# Design review: a nanobody against a CENP-V/GFA domain protein

The target is a bacterial CENP-V/GFA domain-containing protein, possibly one domain of a longer chain. Its site combines hydrophobic strand and helix residues with loops that offer backbone hydrogen bonds.

Target sequence: MSDFTLEGGCQCGAIRYRLTAPPLMAYACHCSECRRTTASAFGVSCAVLQDTMEITRGTLKRIDWEVESGAHRYGEFCGACGSRIRNGDVPSRGVFSLRAGTLDDQQWAEPVAHTWLSSKVGWFSVPDDALTFDAQPTDYTPIIEAYQKRRGLA

Starting nanobody: QVKLEESGGGLVQAGGSLRLSCAASERSVVKYDLAWFRQAPGAEREFVAVIYAYGGGTYYADSVKGRFTISRDNAKVTVYLQMNNLKREDTAVYFCAVNKGTNFSVDEDEYDYWGQGTQVTVSS

The two are predicted to dock like this:
């Protein structure tokens, strides 16, 4: 998709970005870390190859932390308004976890899967047609393929 | 059972180049992440490079970034490692591997099928 483009940014407009390829997938994670980092019932993310995402305006600020398992993670956000744009692991694996709500076109943000349902809040009901996982998926293929089909990419 | 066979190893002078190939026995491999690992004498096996099944994304260990290029030819069910500007510390047995989970992992424990390895020796 040599001409593909999808844009997004922070609440205040100080950060803008462009994707040059579709996200690989979109999913909702119900783990407690995602709830806290988004201040919401769950976090919605797109998996995006790092080489396909370009910051076109502004410079992201970064915060790093370690989770109880010892894994090292980072988040990047707008320093002016606080909007979280993307997260990742350290060391990088060439993939961003993009905060899907920052996309201008929200059709690309629709999750096809809900993960970490063992930690889901009791007052939210998962759509009947979603792929579901009690914890972290060990095989992302079904999620990627469902997303590609939903978006007309397969 | 998926079988992987590496080739292209050998002796090369520092600064030189080699291209490793890894042919897979089954076409199903085109749907999976493919990686190269290496093991120097007396060392643990370490990640070198991966090419993901989806999107064609690649990721490299810091020690080889800019010098090595991973690629795949799905018609031939083959993964390649182009190694340029070789250094003595690149001397190792190189293994190709397949991760069926497609989980963006660089950890060897996540890889399901492995080749027998091919020796690369870099001399001064």
């Amino acid at each position: 998709m040599s001409d593909f483009t999808l844009e997004g940014g922070c609440q205040c407009g100080a950060i803008r970005y462009r994707l040059t390829a579709p996200p690989l997938m979109a999913y909702a994670c119900h783990c407690s870390e995602c709830r806290r980092t988004t201040a919401s019932a769950f976090g919605v993310s797109c998996a995006v190859l790092q080489d396909t995402m370009e910051i076109t305006r502004g410079t992201l600020k970064r915060i790093d932390w370690e989770v109880e398992s010892g894994a090292h993670r980072y988040g990047e956000f707008c320093g002016a308004c606080g909007s979280r744009i993307r997260n990742g692991d350290v060391p990088s694996r060439g993939v961003f976890s993009l905060r899907a709500g920052t996309l201008d076109d929200q059709q690309w943000a629709e999750p096809v899967a809900h993960t970490w349902l063992s930690s889901k809040v009791g007052w939210f009901s998962v759509p009947d047609d979603a792929l579901t996982f009690d914890a972290q998926p060990t095989d992302y293929t079904p999620i990627i393929e469902a997303y590609q089909k939903r978006r007309g990419l397969a | 059972q998926v079988k992987l066979e590496e080739s292209g190893g050998g002796l090369v002078q520092a600064g030189g180049s080699l291209r490793l190939s890894c042919a897979a026995s089954e076409r199903s491999v085109v749907k999976y992440d493919l990686a190269w690992f290496r093991q120097a004498p007396g060392a643990e096996r370490e990640f070198v490079a991966v090419i993901y099944a989806y999107g064609g994304g690649t990721y490299y260990a810091d020690s080889v970034k800019g010098r090595f290029t991973i690629s795949r030819d799905n018609a031939k069910v083959t993964v390649y490692l182009q190694m340029n500007n070789l250094k003595r510390e690149d001397t190792a047995v190189y293994f190709c591997a397949v991760n069926k989970g497609t989980n963006f992992s660089v950890d060897e424990d996540e890889y399901d099928y492995w080749g027998q390895g091919t020796q690369v020796t870099v001399s001064s």

The binder's CDR2 and CDR3 loops meet target Leu24, Val95 and Ile144, the target loop around Arg93, and the helix carrying target Tyr140 and Thr141. Numbering is sequential along each chain and follows no antibody scheme. Residues belong to the binder unless marked as the target's. All structures and binding effects here are computed, not measured.

## Trial 1

Tyr52→Arg, Tyr54→Trp and Thr102→Leu come together. Tyr52 hydrogen-bonds to the target's Arg93 backbone, Tyr54 rests on target Ile144 and bonds to Glu145, and Thr102 bonds to target Thr141.

With these swaps, the binder's predicted hold loosens sharply, and no reliable pose emerges. Lost hydrogen bonds may contribute, but no single swap can be blamed.

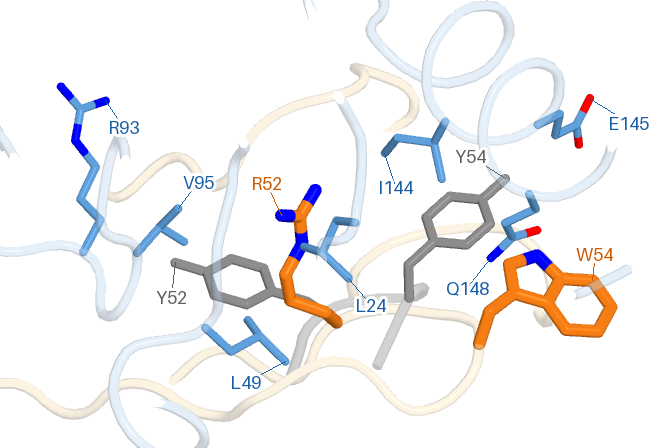
Tyr54→Trp and Tyr52→Arg overlaid on the earlier pose near target Arg93, Ile144 and Glu145, with old side chains gray, new ones orange and target residues blue. Only one of the repeated predictions is pictured each time, with dashes for its possible hydrogen bonds; some don't hold up in repeat predictions, and the text doesn't count them.

## Trial 2

Asn103→Phe replaces a small amide lying against target Tyr140. In the working design, it seems strongly unfavorable to predicted binding. The binder's placement becomes uncertain, perhaps because the position cannot accommodate a large nonpolar ring.

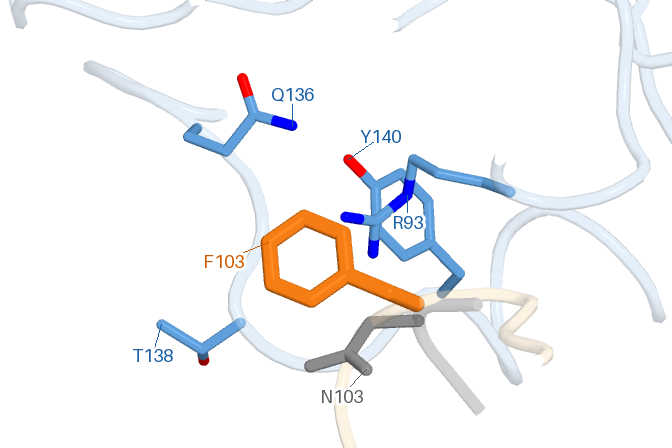
Asn103→Phe beside target Arg93, Thr138 and Tyr140.

## Trial 3

Tyr54→Leu changes the residue touching target Ile144 and Glu145. This binder is a much weaker predicted hit than the working design and has no dependable pose. Leucine lacks both ring and hydroxyl, so hydrophobicity alone appears insufficient.

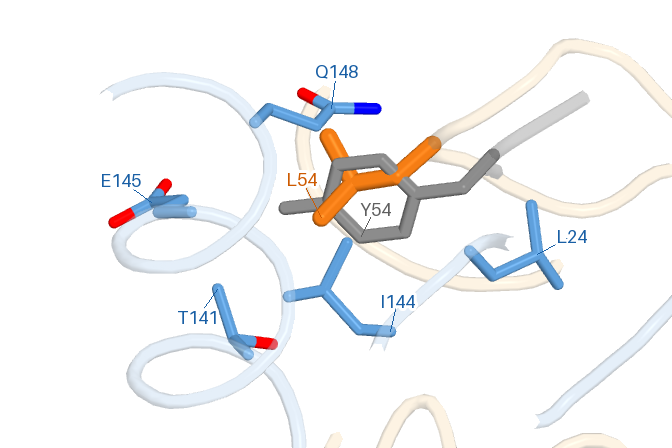
Tyr54→Leu near target Leu24, Ile144 and Glu145.

## Trial 4

This trial combines Gly55→Asp, Gly101→Gln and Phe104→Tyr. Gly55 grazes target Leu24 and Leu49, Gly101 shares a backbone hydrogen bond with target Tyr140, and Phe104 sits against target Leu24, Val95 and Ile144.

Once they are made, the binder is predicted to bind far more loosely, with no settled pose. Placing a charge and a hydroxyl against hydrophobic surface could be costly, though the effects are not separated.

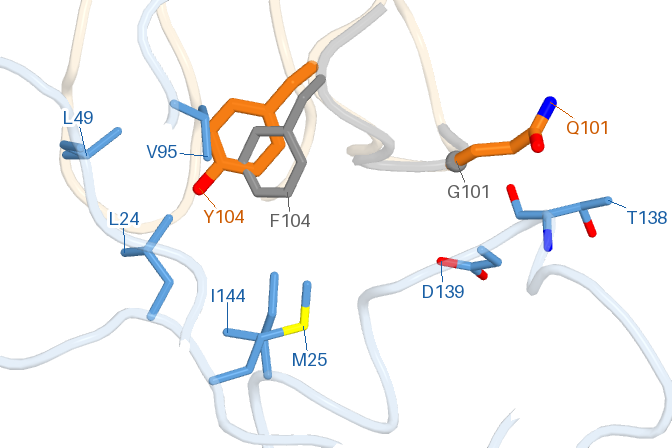
Phe104→Tyr and Gly101→Gln overlaid on the earlier pose near target Leu24, Val95 and Asp139.

## Trial 5

Val106→Ile adds a carbon to a side chain resting on target Arg93. I'd call it a predicted winner for binding, and it enters the working design. Ile106 keeps the same partner and may cover the arginine's aliphatic stem more fully.

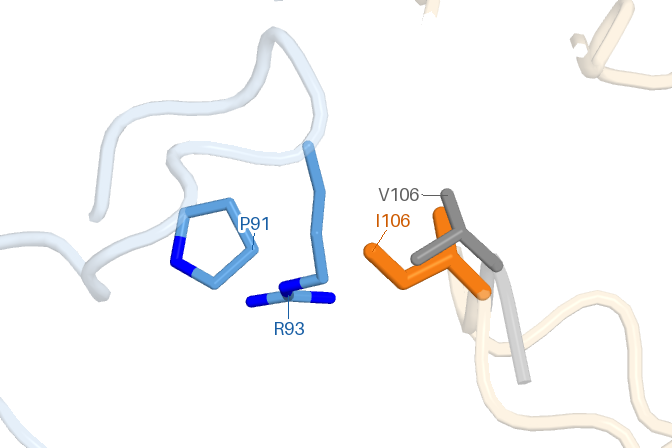
Val106→Ile beside target Pro91 and Arg93.

## Trial 6

Leu34→Met, Thr102→Ile and Ile106→Val are combined. Leu34, in CDR1, has no lasting target contact, Thr102 hydrogen-bonds to target Thr141, including its backbone, and Ile106 leans on target Arg93.

Carrying these, the binder is expected to attach less firmly. Ile102 bonds through its backbone to target Asp139 and Tyr140, but the bonds to target Thr141 disappear, as does Gly101's bond to target Tyr140. Val106 still meets target Arg93. Losing the threonine hydroxyl and undoing trial 5 probably both matter.

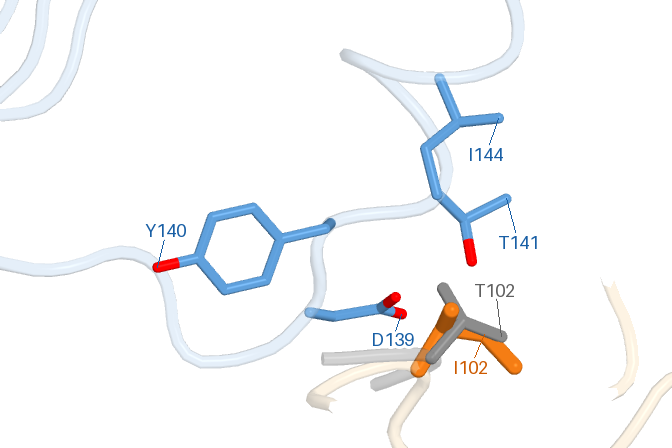
Thr102→Ile among target Asp139, Tyr140, Thr141 and Ile144.

## Trial 7

Glu108→Pro alters a CDR3 residue with no persistent target contact. With it, the modelled hold loosens greatly. Pro108 also stays off the target, while Tyr59 gains contact with target Gly94 and Asn103's backbone bonds to target Arg93. These contacts do not explain the loss; proline may strain the loop.

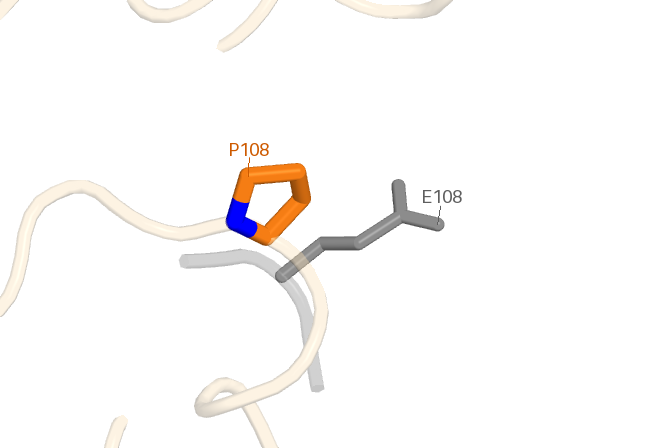
Glu108→Pro, with no target residue close enough to draw.

## Trial 8

Ala53→Arg puts a long cation at a CDR2 position lacking regular target contact. In this working design, it seems highly unfavorable to predicted binding. No trustworthy pose results, leaving the cause unclear.

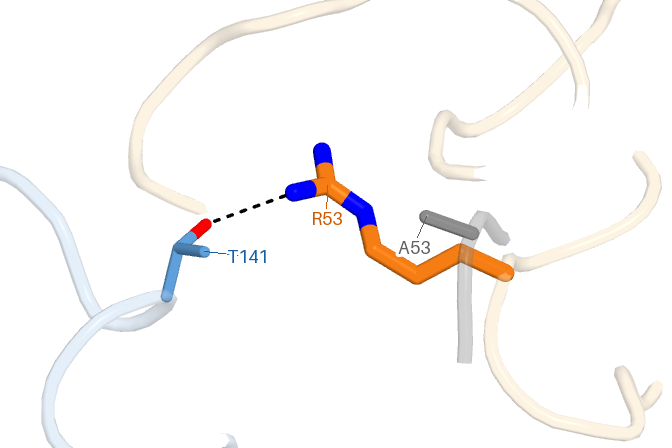
Ala53→Arg near target Thr141.

## Trial 9

Phe104→Leu replaces a residue that rests on target Leu24 and Val95 and bonds through its backbone to target Arg93. The variant is a far weaker computed hit than the working design and cannot be placed reliably. The patch probably needs the ring's broad, flat surface.

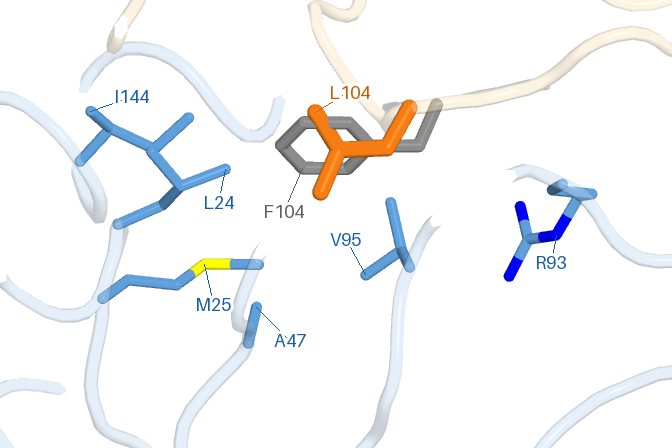
Phe104→Leu near target Leu24, Arg93 and Val95.

## Trial 10

Gly57→Pro, Tyr59→Lys and Phe104→Gly come together. Gly57 skims target Leu49, Tyr59 lies along target Pro91, Ser92 and Arg93, and Phe104 covers target Leu24 and Val95.

Once these are in, predicted binding is much looser and the pose is unresolved. Removing the Phe104 ring could suffice, given trial 9, but the other swaps may contribute.

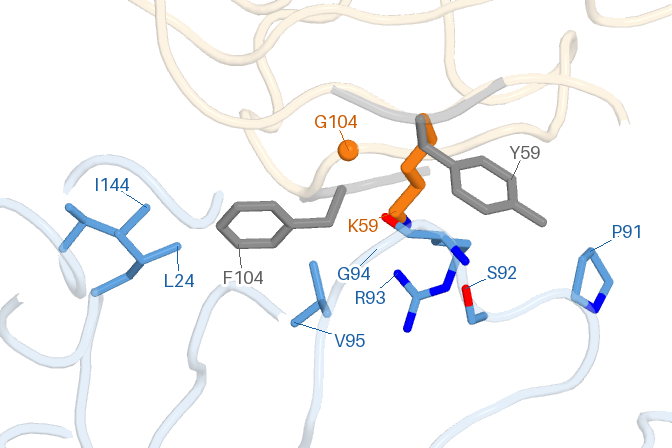
Phe104→Gly and Tyr59→Lys overlaid on the earlier pose near target Leu24, Ser92, Arg93 and Val95.

## Trial 11

This trial combines Gly55→Tyr, Asn99→Leu and Gly101→Lys. Gly55 only brushes target Leu24 and Leu49, Asn99 has no stable target contact, and Gly101 pairs with the target's Tyr140 backbone.

I'd call the set a winner for predicted binding, and all three are carried forward. Tyr55 spreads over target Ala21, Pro22, Leu24 and Leu49, Lys101 lies against target Asp139, and Leu99 stays off the interface. Tyr54 now reaches target Leu24. Thr102's backbone bonds to target Asp139 and Tyr140, while its bond to the target's Thr141 backbone is lost. Added hydrophobic coverage and complementary charge are plausible reasons, though neither is isolated.

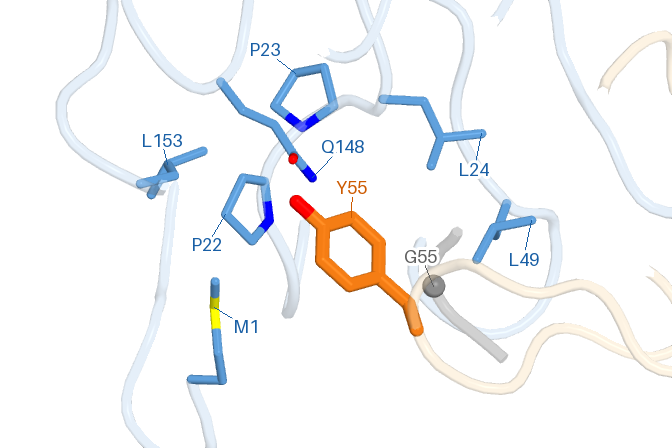
Gly55→Tyr near target Pro22, Leu24 and Leu49.

## Trial 12

Tyr52→Pro, Tyr55→Phe and Gly57→Ala all fall in CDR2. Tyr52 touches target Arg93 and bonds to its backbone, Tyr55 covers the patch around target Pro22 and Leu24, and Gly57 grazes target Leu49.

Carrying them, the binder is predicted to attach far less firmly, with no clear pose. Proline may distort the loop as well as remove a hydrogen bond, so this says little about Phe55 alone.

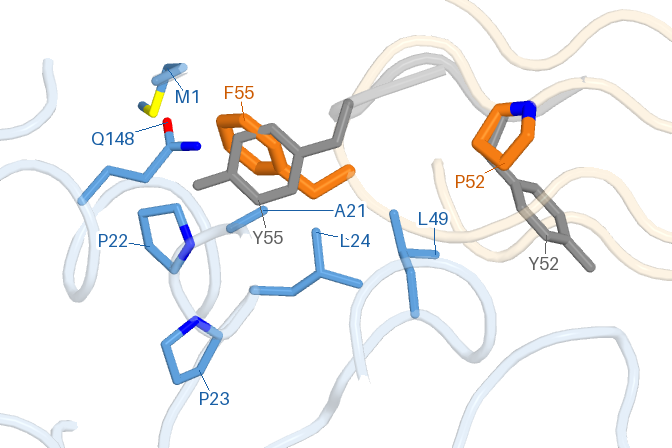
Tyr55→Phe and Tyr52→Pro overlaid on the earlier pose near target Ala21, Pro22, Leu24 and Leu49.

## Trial 13

Lys101→Thr, Asn103→Ser and Ile106→Val shorten three CDR3 side chains. Lys101 meets target Asp139, Asn103 touches target Tyr140 and bonds to the target's Thr138 backbone, and Ile106 rests on target Arg93.

With them, the computed hold loosens markedly. Thr101 keeps its partner, but Ser103 and Val106 scarcely reach theirs. Tyr59 gains packing and a hydrogen bond with target Ser92, apparently too little to offset the thinner CDR3 contact.

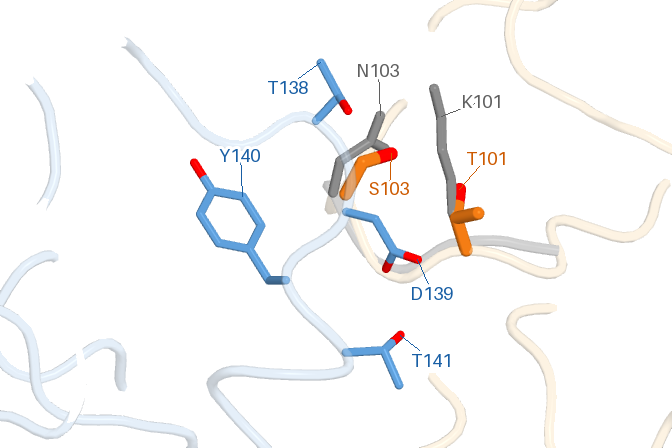
Lys101→Thr and Asn103→Ser beside target Thr138, Asp139 and Tyr140.

## Trial 14

Phe104→Pro changes a residue now touching target Leu24, Val95 and Tyr140, its backbone bonded to target Arg93. The swap seems severely unfavorable to modelled binding, and the pose becomes uncertain. Proline removes both the aromatic ring and the backbone NH, and either loss could matter.

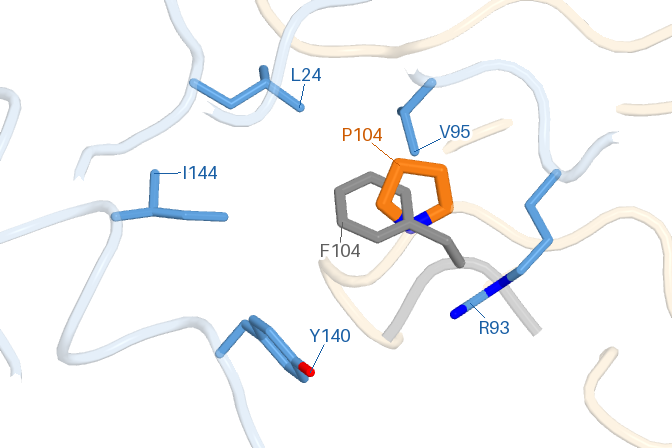
Phe104→Pro among target Leu24, Arg93, Val95 and Tyr140.

## Trial 15

Tyr54→Gln, Tyr59→Asp and Phe104→Asp make three aromatic positions polar. Tyr54 contacts target Leu24 and Ile144, Tyr59 target Arg93 and Gly94, and Phe104 the patch around target Val95.

This binder is a much weaker predicted hit than the working design and lacks a credible pose. Lost ring packing and a carboxylate facing hydrophobic surface are likely costs.

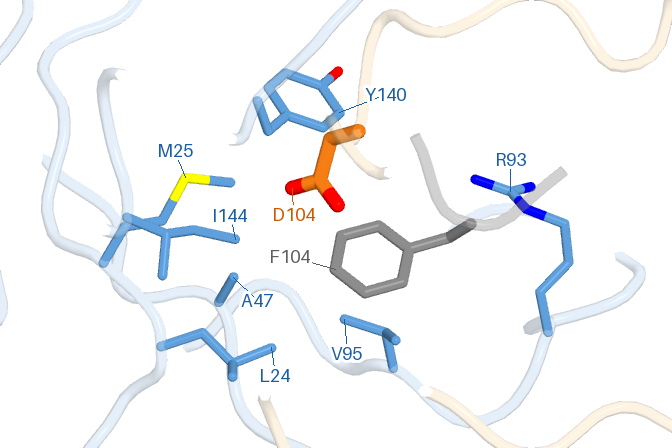
Phe104→Asp overlaid on the earlier pose near target Leu24, Val95 and Tyr140.

## Trial 16

Tyr54→Phe accompanies Tyr59→Asp and Phe104→Asp. The original contacts are those of trial 15, with a ring now retained beside target Leu24 and Ile144.

Once these are made, the binder is again expected to bind far more loosely, with no defined pose. The shared aspartates are the likely cause, leaving Phe54's own effect unknown.

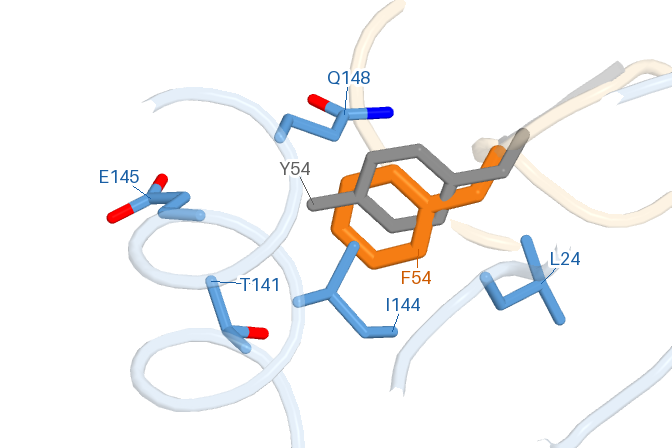
Tyr54→Phe overlaid on the earlier pose near target Leu24, Ile144 and Glu145.

## Trial 17

Ala53→Arg is tried again, now alongside Tyr55, Leu99 and Lys101. Ala53 still has no regular target contact.

I'd call it a predicted winner here, and it joins the working design. Arg53 just brushes target Thr141, Thr102 gains packing against target Tyr140, and Asn103 loses its bond to the target's Thr138 backbone. These small shifts do not clearly explain the reversal from trial 8. The swaps from trial 11 may seat the loops so that arginine fits.

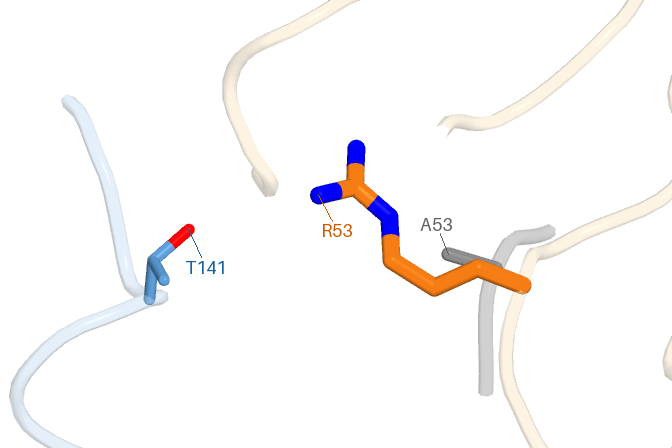
Ala53→Arg beside target Thr141.

## Trial 18

Tyr52→Phe, Tyr55→Arg and Thr102→Asn come together. Tyr52 bonds to the target's Arg93 backbone, and Tyr55 covers target Ala21, Pro22, Leu24 and Leu49. Thr102 bonds to target Asp139, Tyr140 and Thr141 and also touches target Ile144.

Carrying these, the binder is predicted to attach much less firmly, and its placement is unreliable. A missing hydroxyl, a charge on a nonpolar patch and a changed fit at the helix could each contribute.

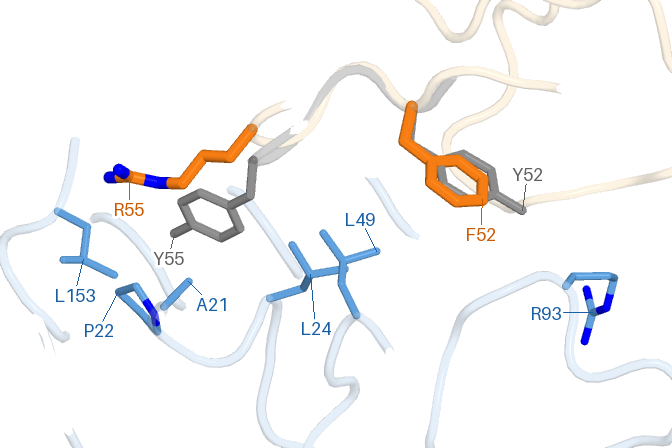
Tyr55→Arg and Tyr52→Phe overlaid on the earlier pose near target Pro22, Leu24, Leu49 and Arg93.

## The resulting design

The best design comes from trial 17 and carries Ala53→Arg, Gly55→Tyr, Asn99→Leu, Gly101→Lys and Val106→Ile. Its predicted binding is far better than the starting nanobody's, and its interface is modelled with confidence.

Final sequence: QVKLEESGGGLVQAGGSLRLSCAASERSVVKYDLAWFRQAPGAEREFVAVIYRYYGGTYYADSVKGRFTISRDNAKVTVYLQMNNLKREDTAVYFCAVLKKTNFSIDEDEYDYWGQGTQVTVSS

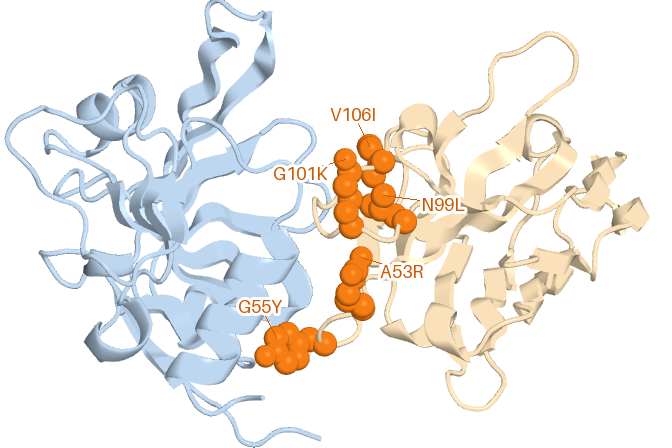
The final complex, with the target pale blue, the binder pale orange and side chains that differ from the start as orange spheres.

## What this target wants

The predictions favor aromatic cover around target Leu24. Phe104 extends that cover to target Val95 and Tyr140, Tyr54 to target Ile144, and Tyr55 to target Ala21, Pro22 and Leu49. Single swaps support Phe104 and Tyr54, whereas Tyr55 is supported only together with Leu99 and Lys101.

Around this core, the favored design engages target Arg93 through the Tyr52 hydroxyl, the Tyr59 ring, Ile106 and the backbones of Asn103 and Phe104. It also sets the small, hydroxyl-bearing Thr102 against target Tyr140 and Thr141, and the cationic Lys101 beside target Asp139.

The predictions argue against leucine at binder positions 54 or 104, phenylalanine at 103, and proline at 104 or 108. Charges facing the hydrophobic patch also look unfavorable, though they appear only in combined swaps. Arg53 is favored only with Tyr55, Leu99 and Lys101 already in place, so it should be kept with that set.